# Minibinder variants against a LIC12192 family protein

The target was the sporadic carbohydrate cluster protein of the LIC12192 family.

Target sequence: MKKGVRGYIFSRPFLGERVPQHVQNIVIRDYCQRNGLHYLLSATEYAMENCHLILEQVLDELVNLEGIILYSLFQLPIDLENRKRFYDRLLSSSKICYFAVEGLKLSNQEEMERIENLWKIKLILPDCLNY

Starting binder sequence: SRYLLRIFERLTDRMVEQVVEAGENGEDALEEAESLARIALTAIERAIQQGVSFEDLKEVFYRFLERIRRQARSQGKELDVPKYKRELEKLRHQ

Structure prediction before any mutation:
């Protein structure tokens, strides 16, 4: 049986955007279907501001997964040090992280740098990357 | 779309402000300029994927490069403009 990807969604707003959980799951499921990924349903992050405990649990599960898929890359920790820890854990796993809204993936250093550039753009001009 | 092009233009304006501020704070303006040029190229790549004209983006990017080149020169440093122009051309057909 082929392993699958764990979805990850928010129960709270991120960067001023509120997206209903069922919409996040629809977008993630559509991405997985279009890209031939085995979707395992999503884990939902706690509503507490700046909390990424469920993301950490999903990273703990990663050894049993092919990868993870976030609704948006802007749901990663806004704090740079916490975001770097996420990158380190993911890249060390040799697994893939997908970002459904942006249509991007993260599996190597080059892709990480592209994702960081998108974060920096968002922090410089929040309206620039509205979808 | 013209909306996305205007947003990119505003982004580069704010990036120039950040290079100027770095220089005023005694920081390395060239290092900041190079970091922001790479970030701007990422924004261009996304804008092309959303249908913005490459030639319009090129015009804005070239103006941006000249503005940050001037800031690096105020500290006696030279931005490698040909390098970033070559990087932009790699995005032409995406």
């Amino acid at each position: 049986m082929k392993k699958g990807v764990r979805g990850y969604i928010f129960s709270r707003p991120f960067l001023g955007e509120r997206v209903p959980q069922h919409v996040q799951n629809i977008v993630i499921r559509d991405y997985c279907q279009r890209n031939g990924l085995h979707y395992l349903l999503s884990a939902t992050e706690y509503a507490m501001e700046n909390c990424h405990l469920i993301l950490e649990q999903v990273l703990d599960e990663l050894v049993n997964l092919e990868g993870i898929i976030l609704y948006s890359l802007f749901q990663l920790p806004i704090d740079l040090e916490n975001r770097k820890r996420f990158y380190d854990r993911l890249l060390s796993s040799s697994k893939i992280c997908y970002f459904a809204v942006e249509g991007l993936k993260l599996s190597n250093q080059e892709e990480m740098e592209r994702i960081e550039n998108l974060w920096k753009i968002k922090l410089i001009l929040p309206d620039c990357l509205n979808y | 779309s013209r909306y996305l092009l205007r947003i990119f233009e505003r982004l580069t304006d704010r990036m120039v402000e950040q290079v100027v501020e770095a220089g005023e704070n005694g920081e390395d303006a060239l290092e900041e300029a190079e970091s922001l040029a790479r970030i701007a190229l990422t924004a261009i790549e996304r804008a092309i994927q959303q249908g913005v004209s490459f030639e319009d983006l090129k015009e804005v990017f070239y103006r941006f490069l000249e503005r940050i080149r001037r800031q690096a020169r105020s500290q006696g440093k030279e931005l490698d403009v040909p390098k970033y122009k070559r990087e932009l051309e790699k995005l032409r057909h995406q």

All structures and binding changes here were computed by a model that assesses predicted interfaces, and none was measured.

## The middle of binder helix 2

The first variant was R38G/I39A, in binder helix 2. R38 had only grazed target N117, while I39 had packed against target N117, K120 and I121. Predicted affinity was much higher, and the variant became the current lead. G38 and A39 both formed backbone hydrogen bonds to N117, and A39 still rested against N117 and K120. In binder helix 1, R10 and L11 traded target L125 for C128. Smaller side chains probably let helix 2 settle closer to the target, although the gain could not be assigned to either mutation alone.

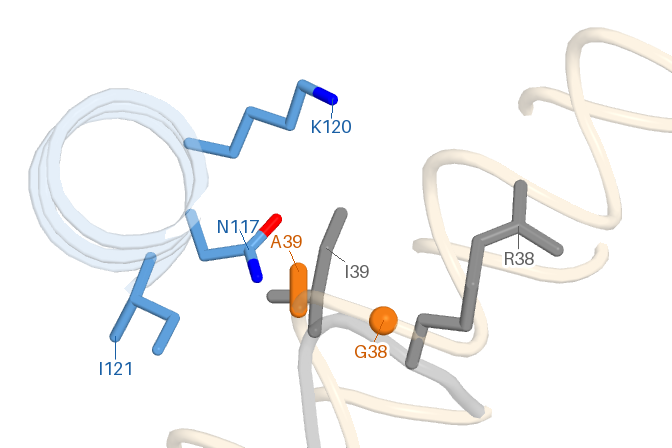
R38G/I39A beside target N117, K120 and I121, with old side chains in gray, new ones in orange and target residues in blue. In every panel, a dashed line is a polar contact in that particular model; the discussion ignores those that don't recur across predictions.

R14M/A39H changed both helices. In the current lead, R14 lay against target I124 and D127, and A39 against N117 and K120. The pair was predicted to weaken binding greatly and was dropped. The binder took a different pose, with M14 on target M48, C51 and L53 and H39 just brushing A47. Either losing the arginine or crowding position 39 could have disfavored the original site.

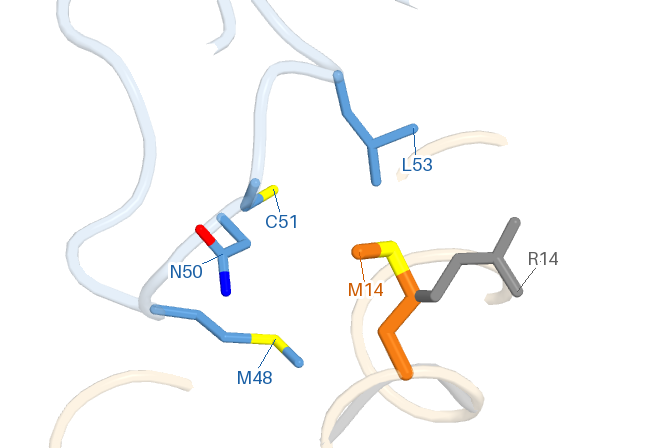
R14M near target M48, N50, C51 and L53, with the old binder laid onto the new pose.

T42L replaced a threonine that hydrogen-bonded to target N117 and packed against N117, L118 and I121. This mutation was expected to reduce affinity, so T42 stayed. Leucine touched the same residues without the hydrogen bond, while binder A43 lost target I121 and binder R46 lost L118. Threonine probably suited this mixed surface because it offers both a hydroxyl and a methyl group in little space.

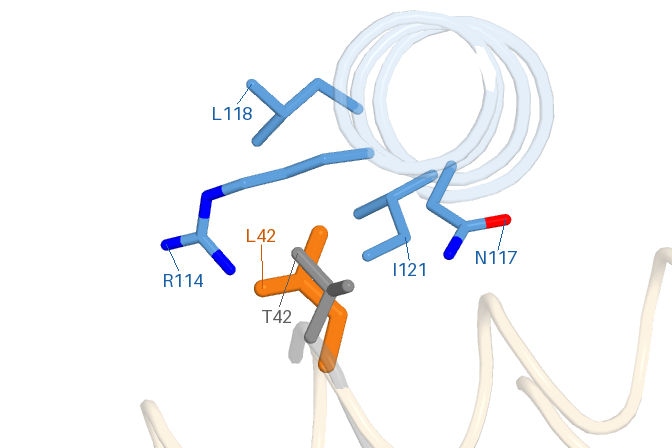
T42L among target R114, N117, L118 and I121.

## Binder helix 1 and its helix 2 neighbors

L11V/A43L altered two hydrophobic contacts, those of binder L11 with target I124 and C128 and of binder A43 with target I121. By the model, the variant was far less likely to bind, and it was set aside. No reliable pose emerged. Valine may have been too short at position 11, or leucine too bulky at 43, but these effects were not separated.

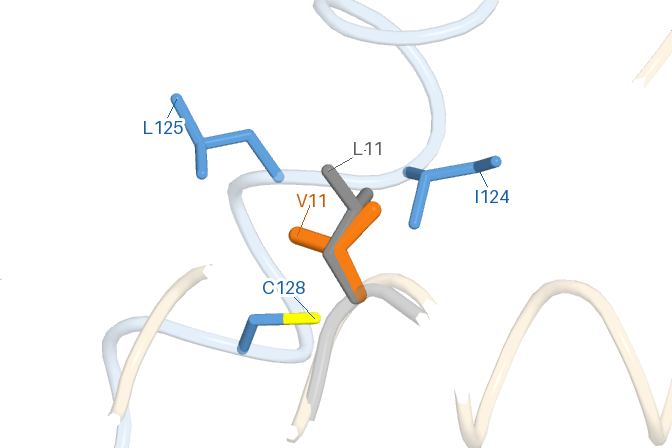
L11V beside target I124, L125 and C128.

Binder R10 lay against target C128 and hydrogen-bonded to its backbone. With R10V, predicted affinity was much lower, and the current lead stood. Valine touched target L125 instead, binder L11 moved from C128 to L125, and binder A39 lost its backbone bond to target N117. Removing the long, charged side chain seemed to alter the seating of both helices.

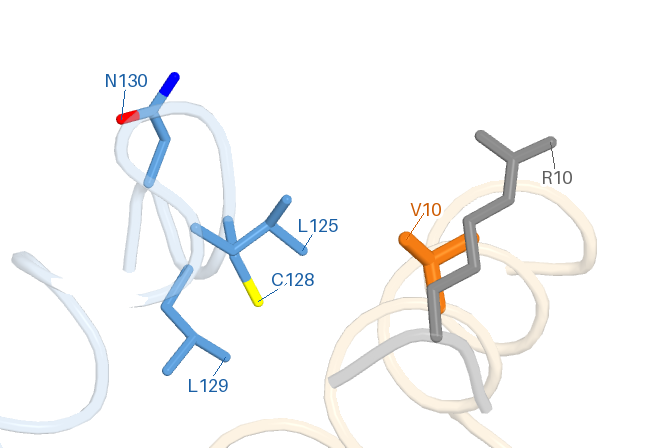
R10V with target L125, C128, L129 and N130.

R14W put a large aromatic group in place of the arginine that met target I124 and D127. It was expected to hurt binding severely and was not kept. The model could not place the binder with confidence. Arginine can lay its flexible stem along an isoleucine while holding a positive charge near an aspartate, a combination that rigid, neutral tryptophan probably could not reproduce.

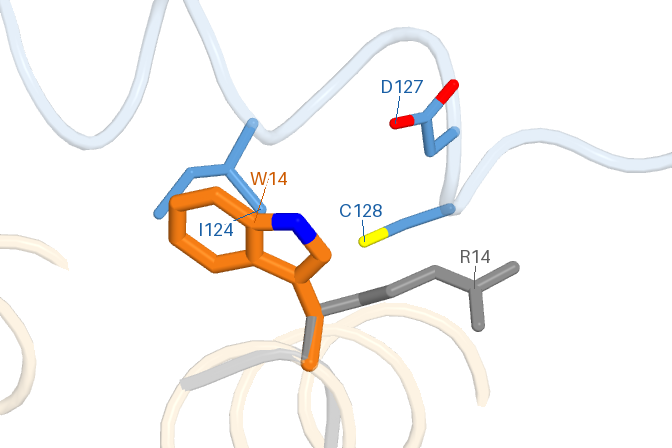
R14W laid onto the earlier design's pose, beside target I124, D127 and C128.

In A39L/R46E, the original alanine had contacted target N117 and K120, and the arginine had touched target L118. The model predicted much weaker binding, leaving the current lead unchanged. With no dependable pose to inspect, the cause was uncertain. Leucine may have pushed helix 2 off the target, or the charge reversal at position 46 may have been unfavorable.

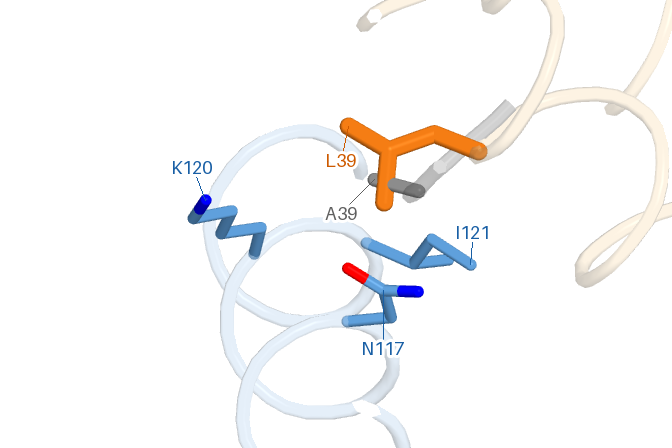
A39L facing target N117, K120 and I121.

R10L again replaced the arginine that packed against target C128 and bonded to its backbone. A large reduction in affinity was expected, so R10 remained. Like valine, leucine settled on target L125, while binder L11 lost C128 and binder A39 lost its backbone bond to target N117. The repeated pattern suggested that hydrophobic packing could not stand in for arginine's reach and polar tip.

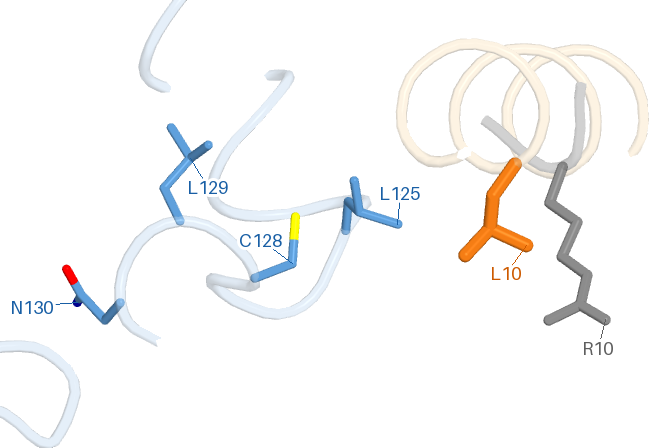
R10L near target L125, C128, L129 and N130.

## Around target N117

R14K/A39I kept a positive charge where binder R14 met target I124 and D127, and restored isoleucine where A39 met N117 and K120. Predicted affinity was lower, and neither mutation was carried forward. K14 made only glancing contact with I124. I39 regained target I121, but the backbone bonds from binder positions 38 and 39 to N117 disappeared, as did a hydrogen bond from binder S35 to K120. This fitted the idea that bulk at position 39 held the helix away, though lysine may also have contributed.

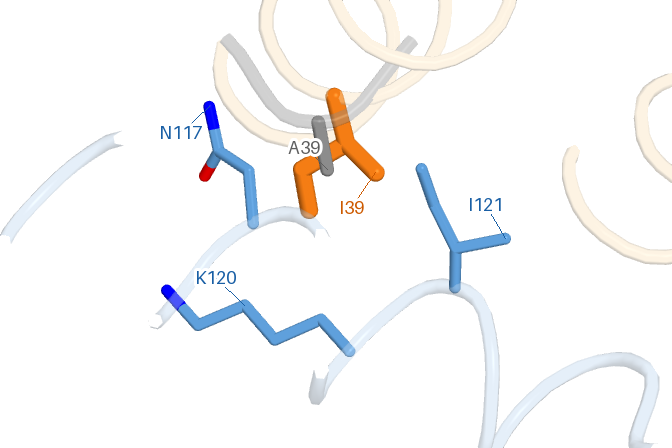
A39I beside target N117, K120 and I121.

G38S added a small polar side chain to a residue that had bonded to target N117 through the backbone. The mutation was predicted to strengthen binding, and this variant became the current lead. S38 kept the backbone bond and added a side-chain hydrogen bond to N117, although binder A39 lost its own backbone bond. The hydroxyl probably supplied a useful partner for the asparagine without much bulk, and replacing glycine may also have steadied the helix.

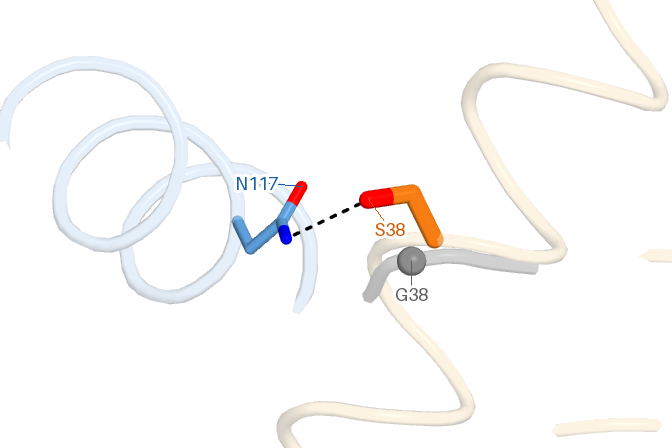
G38S next to target N117.

## The target surface from K120 to L129

L11F enlarged a binder leucine nestled among target I121, I124 and C128. The variant was much less likely to bind, by the model, and was discarded. Phenylalanine reached the same residues, but binder I7 lost target L129 and binder T42 lost L118. The ring may have been too large for the space, preserving its own contacts at its neighbors' expense.

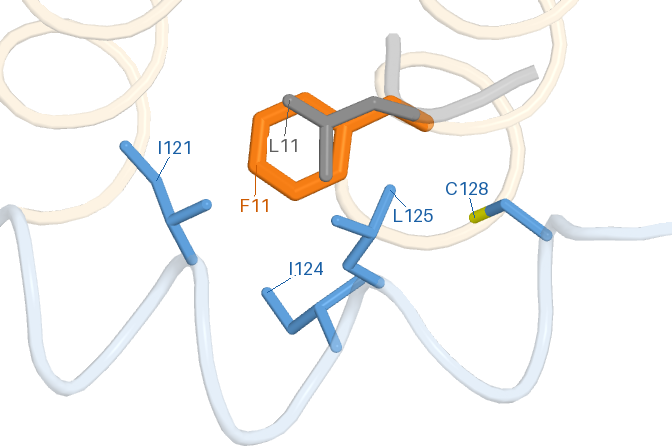
L11F among target I121, I124, L125 and C128.

I7L/A43L changed the binder residues resting on target L129 and I121, respectively. Predicted affinity fell sharply, and the current lead was retained. The model found no convincing arrangement of the complex. Both variants containing A43L had now behaved this way, suggesting limited room beside I121, but each also carried another mutation that could have been responsible.

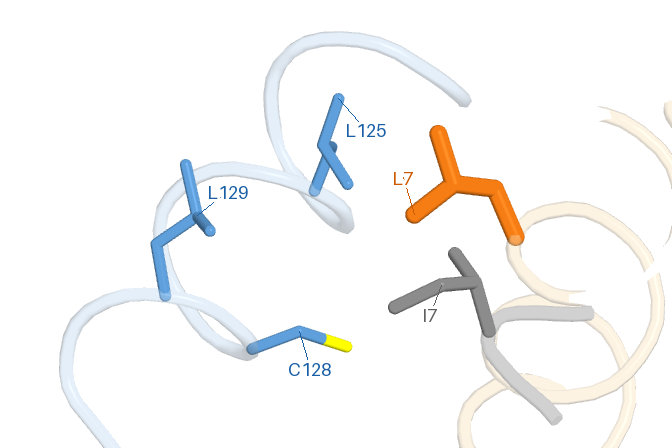
I7L with target L125, C128 and L129.

L36W replaced a leucine that scarcely reached target I124. Predicted affinity was about the same, and the mutation was not adopted. Tryptophan packed against target K120 and I124, while binder Q18, A39 and A43 lost their contacts with I124, K120 and I121, respectively. The added packing appeared to be offset by what it displaced.

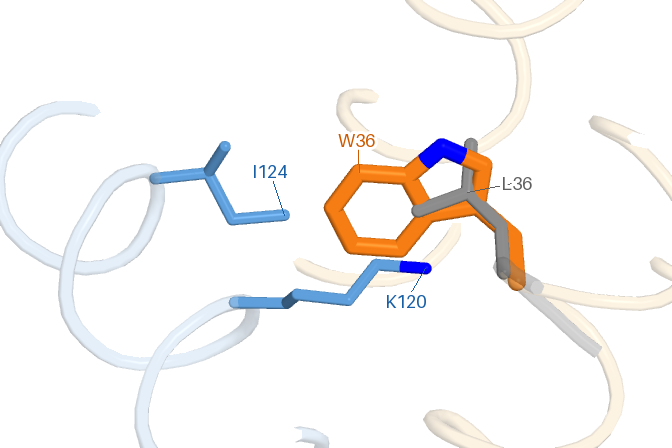
L36W beside target K120 and I124.

Q18L made a binder residue lying against target I124 more hydrophobic. It was expected neither to help nor to hurt appreciably, so Q18 stayed. Leucine kept the I124 contact, suggesting that either side chain could provide it. Binder I7 moved from target L129 to C128, and binder R10 exchanged its C128 contacts for packing on target L125 and a salt bridge to D127. The arginine thus seemed able to serve in more than one arrangement.

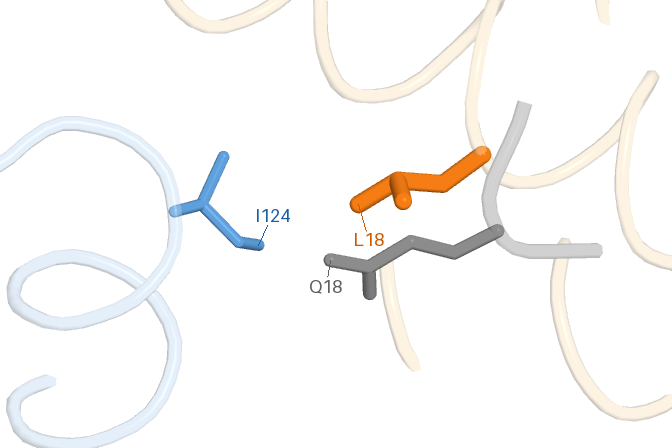
Q18L next to target I124.

R10D shortened and reversed the charge of the side chain that, in the current lead, touched target C128 and bonded to its backbone. Binding was predicted to be far weaker, and the mutation was rejected. No trustworthy pose was obtained, though repulsion from target D127 was a plausible cause. Together with valine and leucine, aspartate pointed to a preference for a long, positively charged residue here.

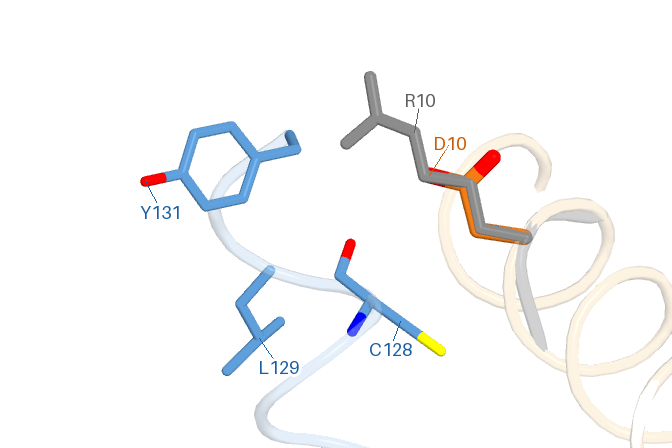
R10D laid onto the earlier design's pose, near target C128, L129 and Y131.

## Polar contacts and the edge of binder helix 2

R14Y/S38N replaced the arginine on target I124 and D127 and the serine hydrogen-bonded to target N117. The combination was expected to reduce affinity greatly and went no further. The binder's placement was left unresolved. Tyrosine may have shared tryptophan's difficulty at position 14, while asparagine may have been too large at 38.

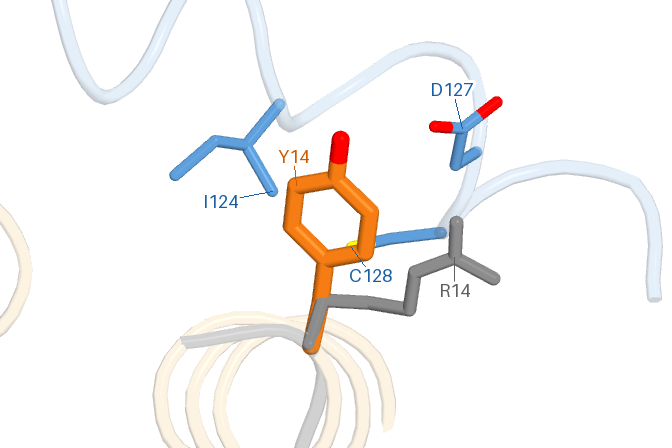
R14Y laid onto the earlier design's pose, with target I124, D127 and C128.

Binder E45 formed a salt bridge with target R114. E45P was expected to hurt binding, so the glutamate was kept. Proline made no consistent target contact, and binder A43 and R46 lost target I121 and L118, respectively. The cost probably reflected the missing charge pair, distortion of the helix by proline, or both.

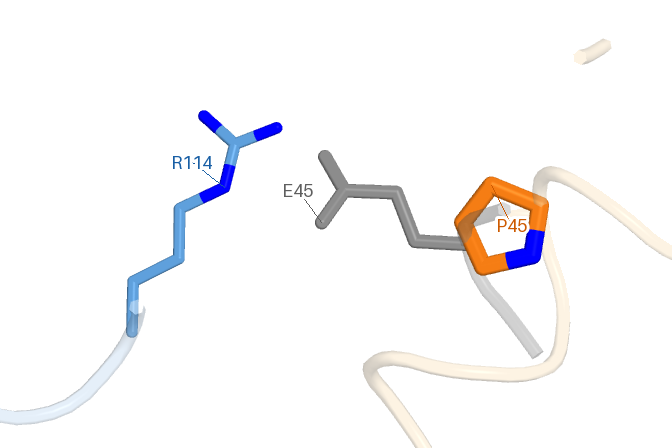
E45P opposite target R114.

T42L was then tried with S38 present, again removing a threonine that bonded to target N117 and packed against N117, L118 and I121. This time predicted affinity was far lower, and the current lead held. Leucine kept the packing but lacked the hydrogen bond. Binder S38 also lost its bonds to N117, and binder A43 lost I121. The penalty may have been larger than before because leucine now disrupted the serine's interactions too.

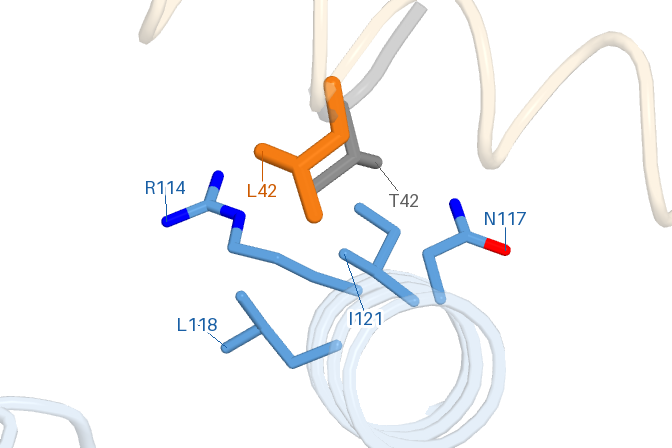
T42L beside target R114, N117, L118 and I121.

L36S put a small polar residue in place of the leucine that skimmed target I124. It was expected to enhance affinity, and the variant became the current lead. Serine itself only brushed target K120, but the pose shifted. Binder I7 moved from target L129 to D127 and C128, binder L11 gained L125, and binder R10 lost its C128 contacts. Serine's own contacts did not explain the gain, which may have come from this reseating.

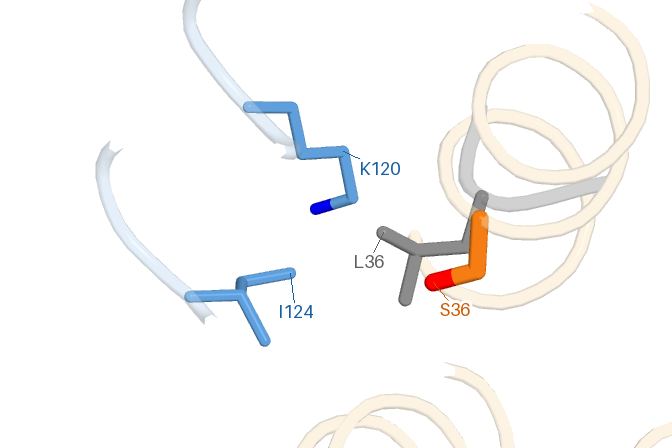
L36S near target K120 and I124.

## The whole interface

The best design overall was L36S/R38S/I39A relative to the start, and its predicted affinity was much higher than the starting binder's.

Final binder sequence: SRYLLRIFERLTDRMVEQVVEAGENGEDALEEAESSASAALTAIERAIQQGVSFEDLKEVFYRFLERIRRQARSQGKELDVPKYKRELEKLRHQ

Its interface was predicted with confidence. In binder helix 1, L11 packed against target I121, I124, L125 and C128, and I7 against D127 and C128. Binder R14, M15 and Q18 gathered around target I124, with R14 also bonding to its backbone. In binder helix 2, S38, A39 and T42 met target N117, flanked by salt bridges from E32 to target K120 and from E45 to target R114. Binder R46 touched target L129, and binder L4 and Q50 touched Y131.

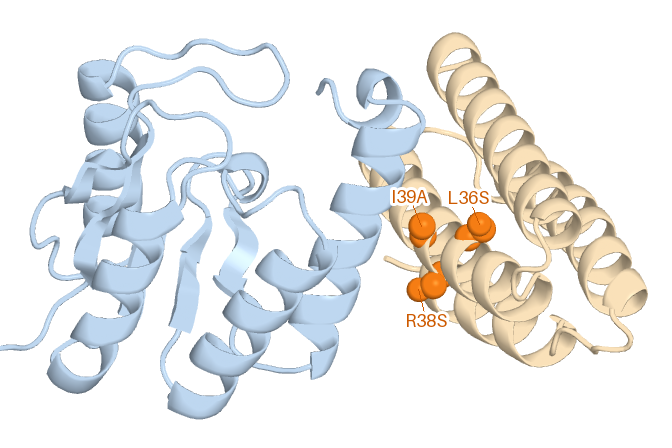
The final complex, with the target in pale blue, the binder in pale orange and side chains that differ from the start as orange spheres.

Around target N117, the predictions favored compact binder residues: serine at 38 and threonine at 42 for hydrogen bonds, with alanine at 39. On the target's hydrophobic I121, I124 and L125 surface, they favored leucine at binder position 11. They also favored glutamate at 45 opposite target R114, and arginine at 10 and 14, although R10 had no steady contact in the final pose. At the edge, serine was preferred at binder position 36, while 18 accepted glutamine or leucine.

The predictions argued against valine, leucine or aspartate at binder position 10, phenylalanine at 11, tryptophan at 14, leucine at 42 and proline at 45. Larger residues at 39 and 43 also looked unfavorable, though they were tested only alongside other mutations. Overall, the model favored a close fit that preserved the hydrogen bonds to target N117 over added hydrophobic bulk.